# Minibinder design against a cupin type-2 domain-containing protein

Target sequence: MTASRSDVQPLPDPQRHITDNDEHGKSFFSKAVSTALPVMNKLGTAHQRLGYLVPPRLAALTSQEDLKVYVASLKDLPSLVPAGGNAAVWYIDMPPGTDSPMHRTVSLDIVIQIEGEVELKLESGEKRIMRPGDLTIQRSTLHAWRNTSSEKWSRMIGIMAECQPVEAGGQVLGPDFPRH

Starting binder sequence: MSEEEQAREAVKRLRRLLSENPDDDEFEFDLSDETSRRDYEALKRVLRYLVEIGARDARIENLIFAFLSSGESTVERDKLQFALSYLEEYLRRR

Predicted structure:
């Protein structure tokens, strides 16, 4: 009898720490949210957590608007690629032996591998292995991720910022989930 | 038939599935059954059209990843209803 890969225990929730300045400029740890960062959505079998929303250009932190927007978003999760020029900090955990689809988001993504090993596959058929500490700059390309382990969950952090769609070959390269 | 017309037909089919099965909290698609297979293809058509129009919603993204690449065969009633409502609102404004 073959056990399902998805019955392996997920990775523990990461802890999220937010600092702030009080009215006198002294630093403290914000209590706007609890420190445990729970799963908030799934992408196929992958677990999705929102680590923060980064405001566009030259953030104005005095008003705490960034923090208020983030707290509100925990109750109304934004798209993978948030609107309004924000960037989202996503934790993506993949179960053992799983693949993401080949897909494009219209975004500039900074992806850091945290735990476990994943394979990044591009439309060209090229593949590379990402190990903990490795960095991917995803420039709105068709790609797929595969957790290379049959026994362990993997974790990556993706910082995803909206970009202008790429124009190539007389086409505007928009959101895409190609058929095979 | 245009892609928009095909999407409207798919929505109508899935609304019928919902109304004819009011007590079901989820729908499992059996691809060996002709009726079930057509319901499944309608869901995929709705989701592909939502991709094409650039829908930005976490719940829709959950379904897109689940059904367009993972081969998921079961959809929760609430998520299906949300996706249909999102597309219907888009189509109403056109």
């Amino acid at each position: 009898m073959t056990a399902s890969r998805s019955d392996v225990q997920p990775l523990p929730d990461p802890q999220r720490h937010i600092t702030d300045n009080d009215e006198h400029g002294k630093s403290f740890f914000s209590k706007a949210v609890s420190t445990a960062l729970p799963v908030m959505n799934k992408l196929g079998t992958a677990h999705q957590r929102l680590g923060y929303l980064v405001p566009p250009r030259l953030a104005a932190l005095t008003s705490q608007e960034d923090l208020k927007v983030y707290v509100a978003s925990l109750k109304d999760l934004p798209s993978l690629v948030p609107a309004g020029g924000n960037a989202a900090v996503w934790y993506i955990d993949m179960p053992p032996g799983t693949d993401s689809p080949m897909h494009r988001t219209v975004s500039l993504d900074i992806v850091i591998q945290i735990e476990g090993e994943v394979e990044l596959k591009l439309e060209s058929g090229e593949k590379r292995i990402m190990r903990p500490g490795d960095l991917t700059i995803q420039r709105s390309t068709l790609h797929a991720w595969r957790n290379t382990s049959s026994e362990k969950w993997s974790r990556m952090i993706g910082i995803m910022a909206e970009c202008q769609p790429v124009e190539a070959g007389g086409q505007v390269l928009g959101p895409d989930f190609p058929r095979h | 038939m245009s892609e928009e017309e095909q999407a409207r037909e798919a929505v109508k089919r899935l609304r019928r599935l919902l109304s004819e099965n009011p007590d079901d909290d989820e729908f499992e698609f059996d691809l060996s059954d002709e009726t079930s297979r057509r319901d499944y293809e309608a869901l995929k058509r709705v989701l592909r059209y939502l991709v094409e129009i650039g829908a930005r919603d976490a719940r829709i993204e959950n379904l897109i990843f689940a059904f367009l690449s993972s081969g998921e065969s079961t959809v929760e009633r609430d998520k299906l209803q949300f996706a249909l409502s999102y597309l219907e609102e888009y189509l109403r404004r056109r």

The structures and binding outcomes described here are all computed predictions, with no experimental measurements behind them.

## 1. G54V/A58F/F65H

With G54V/A58F/F65H, the candidate is expected to be a much weaker binder than the starting design, and it cannot be placed reliably on the target. Binder Phe65 originally nestles among target Leu43, Leu80, Pro101, His103 and Phe177, a largely nonpolar patch that may suit the more polar histidine poorly. Binder Gly54 grazes target Pro175 and binder Ala58 rests against target Leu77, so added bulk at either could also contribute. The starting sequence remains the working design.

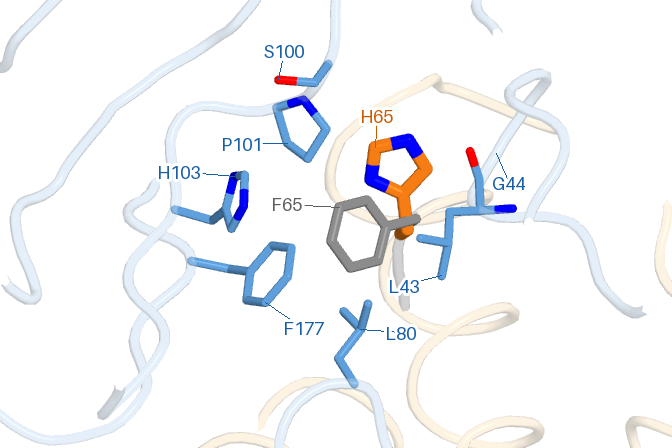
F65H laid onto the earlier pose near target Leu43, Leu80 and Phe177, with the old side chain gray, the new one orange and target residues blue. These views use one predicted model apiece and draw its polar contacts as dashes; the text counts only contacts that most of the models share.

## 2. F65K/A66V

F65K/A66V is predicted to be strongly deleterious, leaving no dependable binding mode. Lysine brings a charge to the patch that held the binder's Phe65 ring, where shedding water would probably be costly. Valine also enlarges binder Ala66 beside target Gly44, and the two effects cannot be separated.

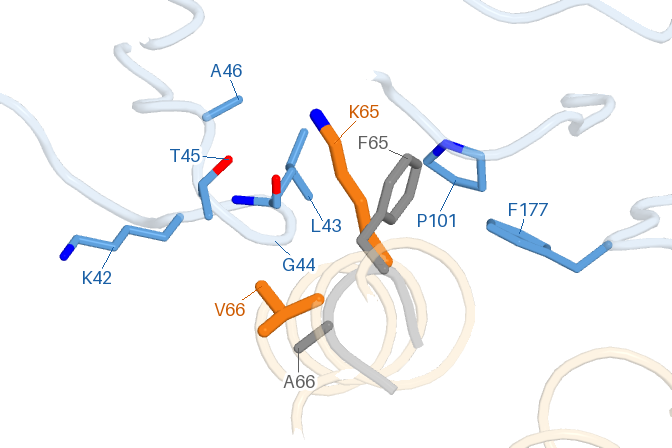
F65K/A66V laid onto the earlier pose, with target Leu43, Gly44, Pro101 and Phe177.

## 3. D57T/S70Q

A much weaker binder is expected from D57T/S70Q, whose position on the target becomes uncertain. Beforehand, binder Asp57 and Ser70, both in loops, only brush target Ser79 and Gly44, respectively. Such faint contacts do not explain the loss.

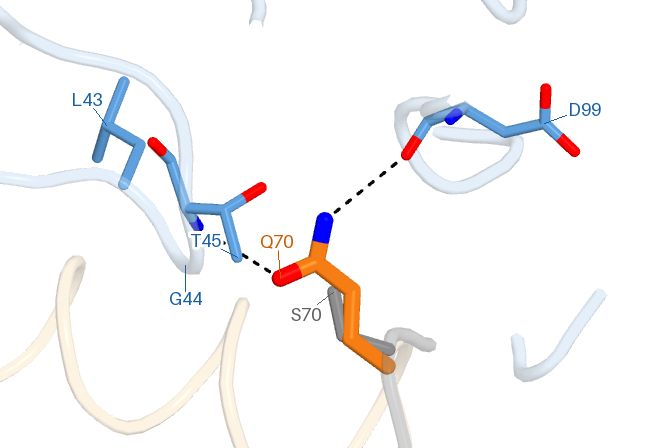
S70Q with target Leu43, Gly44, Thr45 and Asp99.

## 4. R56L/L68I

The pair R56L/L68I is predicted to be highly deleterious and yields no convincing complex. Binder Arg56 forms a salt bridge with target Glu162 and a hydrogen bond to the backbone of target Val81. Leucine can make neither, which is a plausible cause. Binder Leu68 merely grazes target Phe177, though its replacement may share the blame.

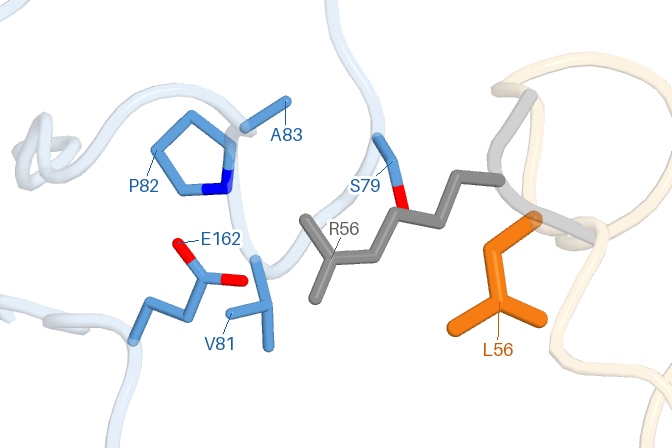
R56L with target Ser79, Val81 and Glu162.

## 5. E61R

E61R alone is expected to give a far weaker binder, with no settled placement. Binder Glu61 lies against target Ser79 and Leu80, hydrogen bonding to the former and to the backbone of the latter. Arginine is longer, positive and a hydrogen bond donor, so it probably cannot stand in for the accepting carboxylate.

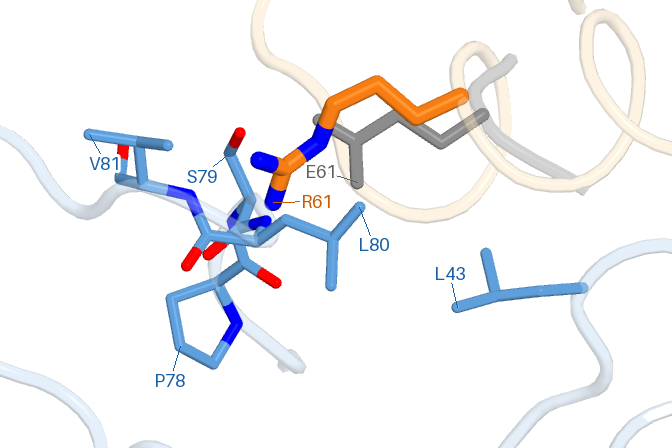
E61R laid onto the earlier pose beside target Ser79 and Leu80.

## 6. E61W

The mutation E61W is predicted to be severely deleterious, and again no reliable complex emerges. Tryptophan offers ample surface but lacks glutamate's acceptor oxygens. Bulk appears to be no substitute for the hydrogen bonds to target Ser79 and Leu80.

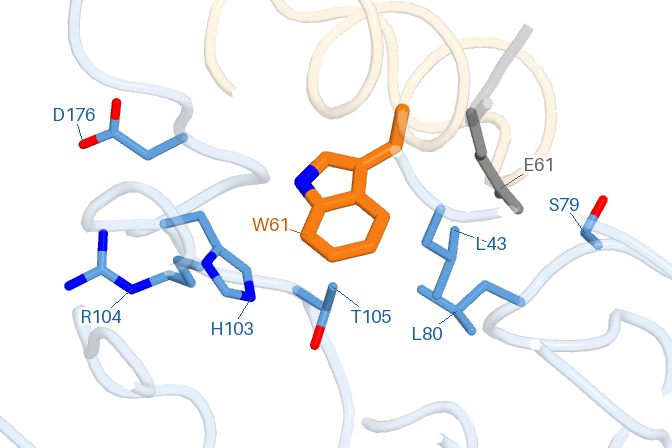
E61W with target Leu43, Ser79, Leu80 and His103.

## 7. I64V/A66L/L68K

Carrying I64V/A66L/L68K, this candidate is expected to be a much weaker binder, without a well-defined docking position. Binder Ile64 leans on target Phe177, which binder Leu68 also skims. Shortening one and charging the other may strip nonpolar cover from that ring, while leucine at binder position 66 could crowd target Gly44.

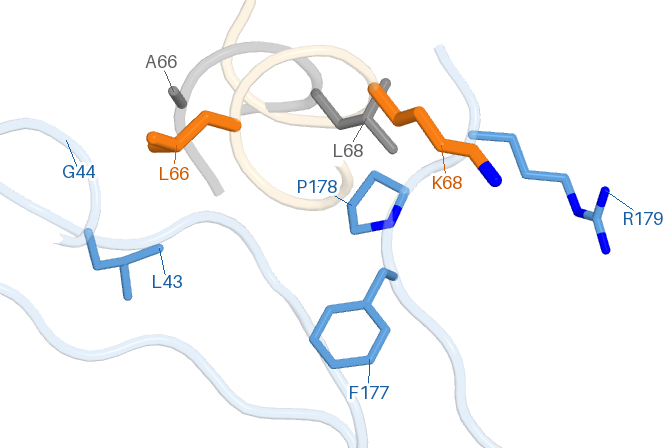
L68K and A66L with target Leu43, Gly44 and Phe177.

## 8. R48Y/N62S/I64L

R48Y/N62S/I64L is predicted to be beneficial, and the candidate becomes the working design. Binder Arg48 sat close to the like-charged target Arg179. Tyrosine keeps that contact without the repulsion, although a hydrogen bond to the backbone of target Phe177 is lost.

Binder Ser62 retains asparagine's hydrogen bond to the backbone of target Lys42 with less packing, and binder Leu64 still meets target Phe177. Binder Arg56 also gains a bond to the backbone of target Pro82. Charge relief is a reasonable explanation, but no mutation is tested alone.

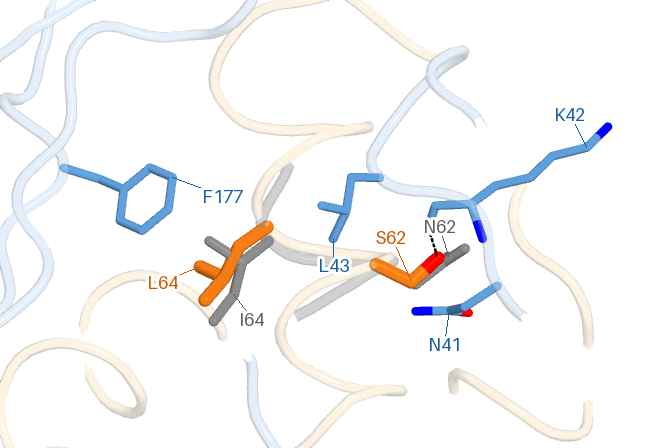
N62S and I64L with target Asn41, Lys42, Leu43 and Phe177.

## 9. R56K/S73K/E76D

Together, R56K/S73K/E76D are predicted to be neutral and are not kept. Binder Lys56 preserves the salt bridge to target Glu162 and the bond to the target's Val81 backbone, though not the bond to Pro82. Either positive side chain therefore seems able to serve. Binder positions 73 and 76 make no lasting target contact. Elsewhere, binder Leu68 replaces Ser69 against target Pro101, and binder Val51 loses touch with target Asp176.

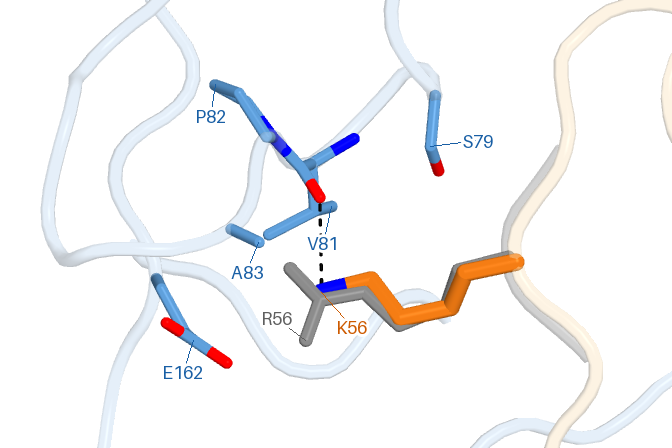
R56K with target Val81, Pro82 and Glu162.

## 10. G71S

The G71S candidate is expected to be a stronger binder and is carried forward. Neither residue at this binder loop position holds a steady target contact, so contacts do not account for the gain. Serine might help by making the loop less flexible.

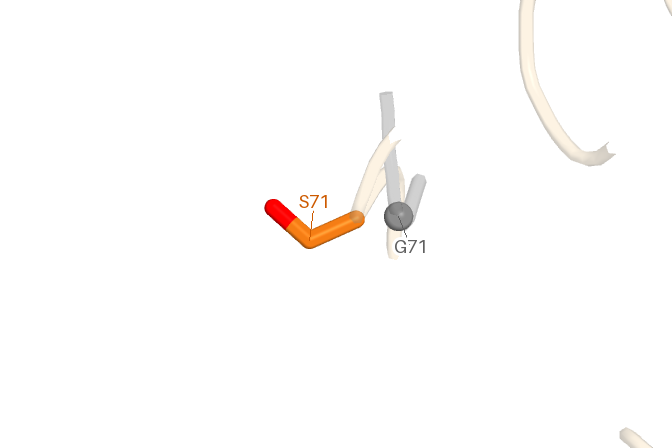
G71S, with no target residue close enough to draw.

## 11. A66G

A66G is predicted to be neutral, so alanine stays. Both residues only skim target Gly44, suggesting that the methyl group adds little to the interface.

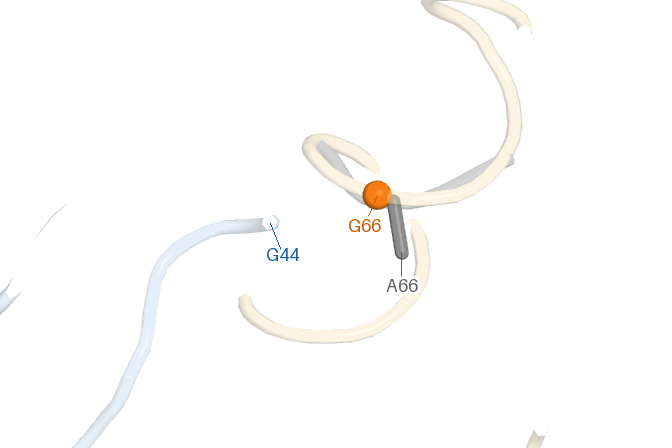
A66G beside target Gly44.

## 12. A58E

A much weaker binder is expected with A58E, and it is set aside. Binder Ala58 hydrogen bonds through its backbone to target Asn41 and touches target Leu77; glutamate still contacts both. Farther away, binder Val51 loses target Asp176 and Phe177, and binder Arg56 no longer rests against target Val81. Binder Tyr48 and Leu68 gain contacts with target Phe177 and Pro101, respectively, but these apparently do not compensate. The larger, charged side chain may shift how the binder sits.

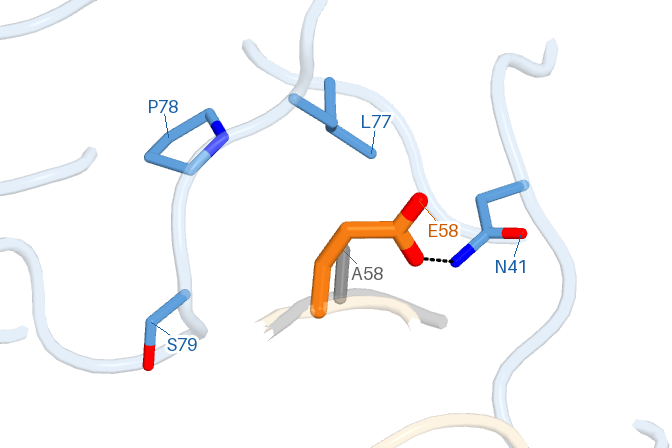
A58E with target Asn41, Leu77, Pro78 and Ser79.

## 13. F67G/S70E

F67G/S70E is predicted to be beneficial, and both mutations join the working design. Binder position 67 has no persistent target contact before or after. Binder Ser70 had none either, whereas Glu70 approaches the like-charged target Asp99, ordinarily a drawback. Binder Lys79 gains a hydrogen bond to target Asn41, while binder Arg56 and Ser69 lose packing against target Val81 and Pro101, respectively. The new bond may help, but the contacts give no clear explanation.

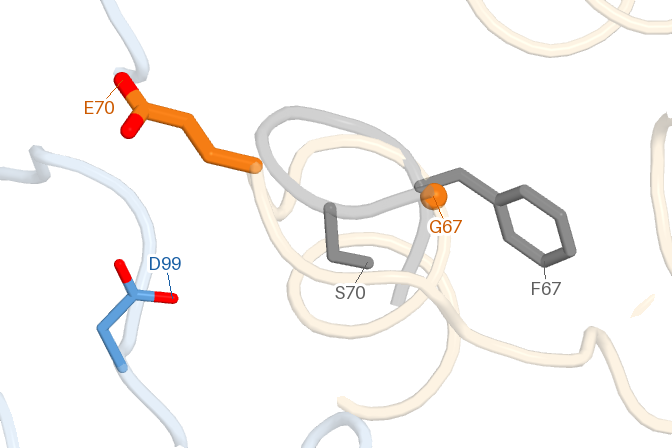
S70E and F67G with target Asp99.

## 14. Y48D/S62Y/A66E

The combination Y48D/S62Y/A66E is predicted to be strongly deleterious, with no trustworthy bound arrangement. In the working design, binder Tyr48 lies against target Phe177 and Arg179, and aspartate removes that aromatic surface. Tyrosine may be too large where binder Ser62 bonds to the target's Lys42 backbone, as may glutamate beside target Gly44. Any of these could be responsible.

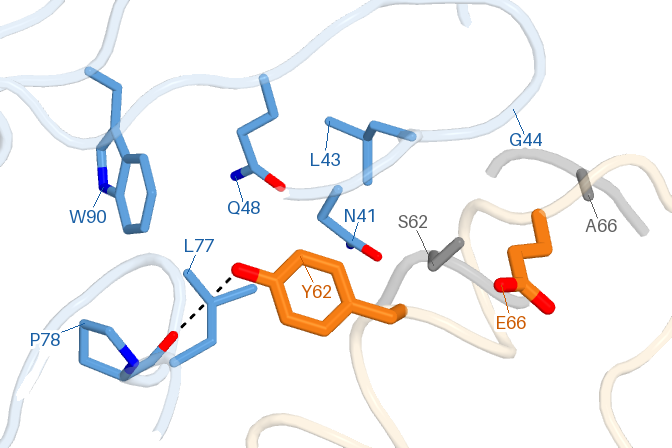
S62Y and A66E with target Asn41, Leu43, Gly44 and Leu77.

## 15. S2T

With S2T, binding is expected to be about the same, and the mutation is not adopted. This conservative swap near the binder's N-terminus involves no stable target contact.

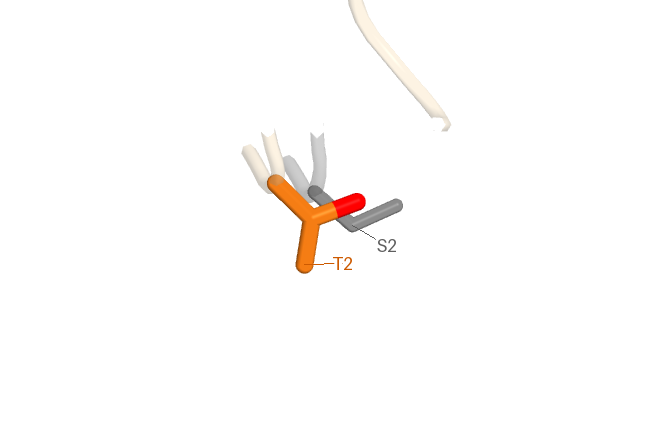
S2T, with no target residue near enough to show.

## 16. E61D/E76D

E61D/E76D is predicted to be neutral, leaving the working design unchanged. Binder Asp61 packs less than glutamate but keeps the hydrogen bonds to target Ser79 and the Leu80 backbone. Given the arginine and tryptophan results, the carboxylate seems to matter more than its reach. Binder position 76 gives up only a glancing contact with target Lys42.

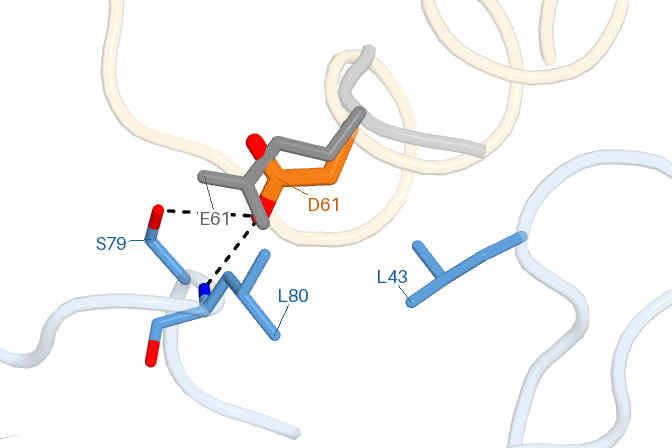
E61D with target Leu43, Ser79 and Leu80.

## Final design

The best design is candidate 13, which carries R48Y/N62S/I64L/F67G/S70E/G71S. It has a confidently modelled interface and is expected to be a much stronger binder than the start.

Final sequence: MSEEEQAREAVKRLRRLLSENPDDDEFEFDLSDETSRRDYEALKRVLYYLVEIGARDARIESLLFAGLSESESTVERDKLQFALSYLEEYLRRR

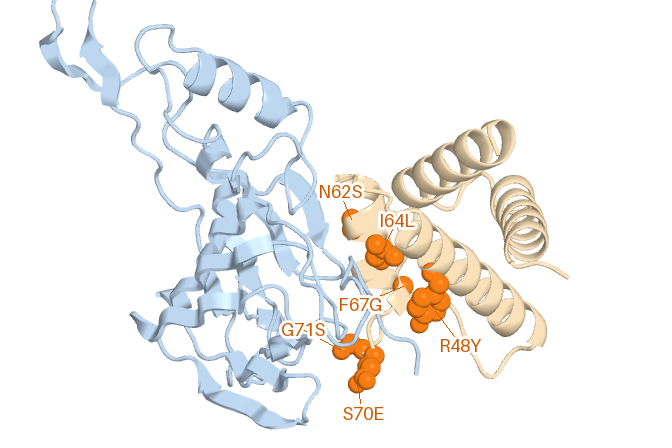
The final complex, with the target pale blue, the binder pale orange and side chains that differ from the start as orange spheres.

## What this target wants from a binder

The predictions favor a nonpolar center, with binder Phe65 among target Leu43, Leu80, Pro101, His103 and Phe177. Binder Tyr48, Val51, Leu64 and Leu68 also gather around target Phe177, and the uncharged Tyr48 meets target Arg179.

Around this center, they favor a carboxylate at binder position 61 for target Ser79 and Leu80, a positive side chain at 56 for target Glu162 and the Val81 backbone, and a small polar residue at 62 for the target's Lys42 backbone. In the final model, binder Ser71 and Lys79 add hydrogen bonds to target Asp99 and Asn41, respectively.

Small residues appear preferable at binder positions 58 and 66. The clearest things to avoid are glutamate at 58 and arginine or tryptophan at 61, each predicted to be strongly deleterious alone. Polar replacements for binder Phe65, loss of the charge at 56 and bulk at 62 or 66 also look unfavorable, though that evidence comes only from combined mutations.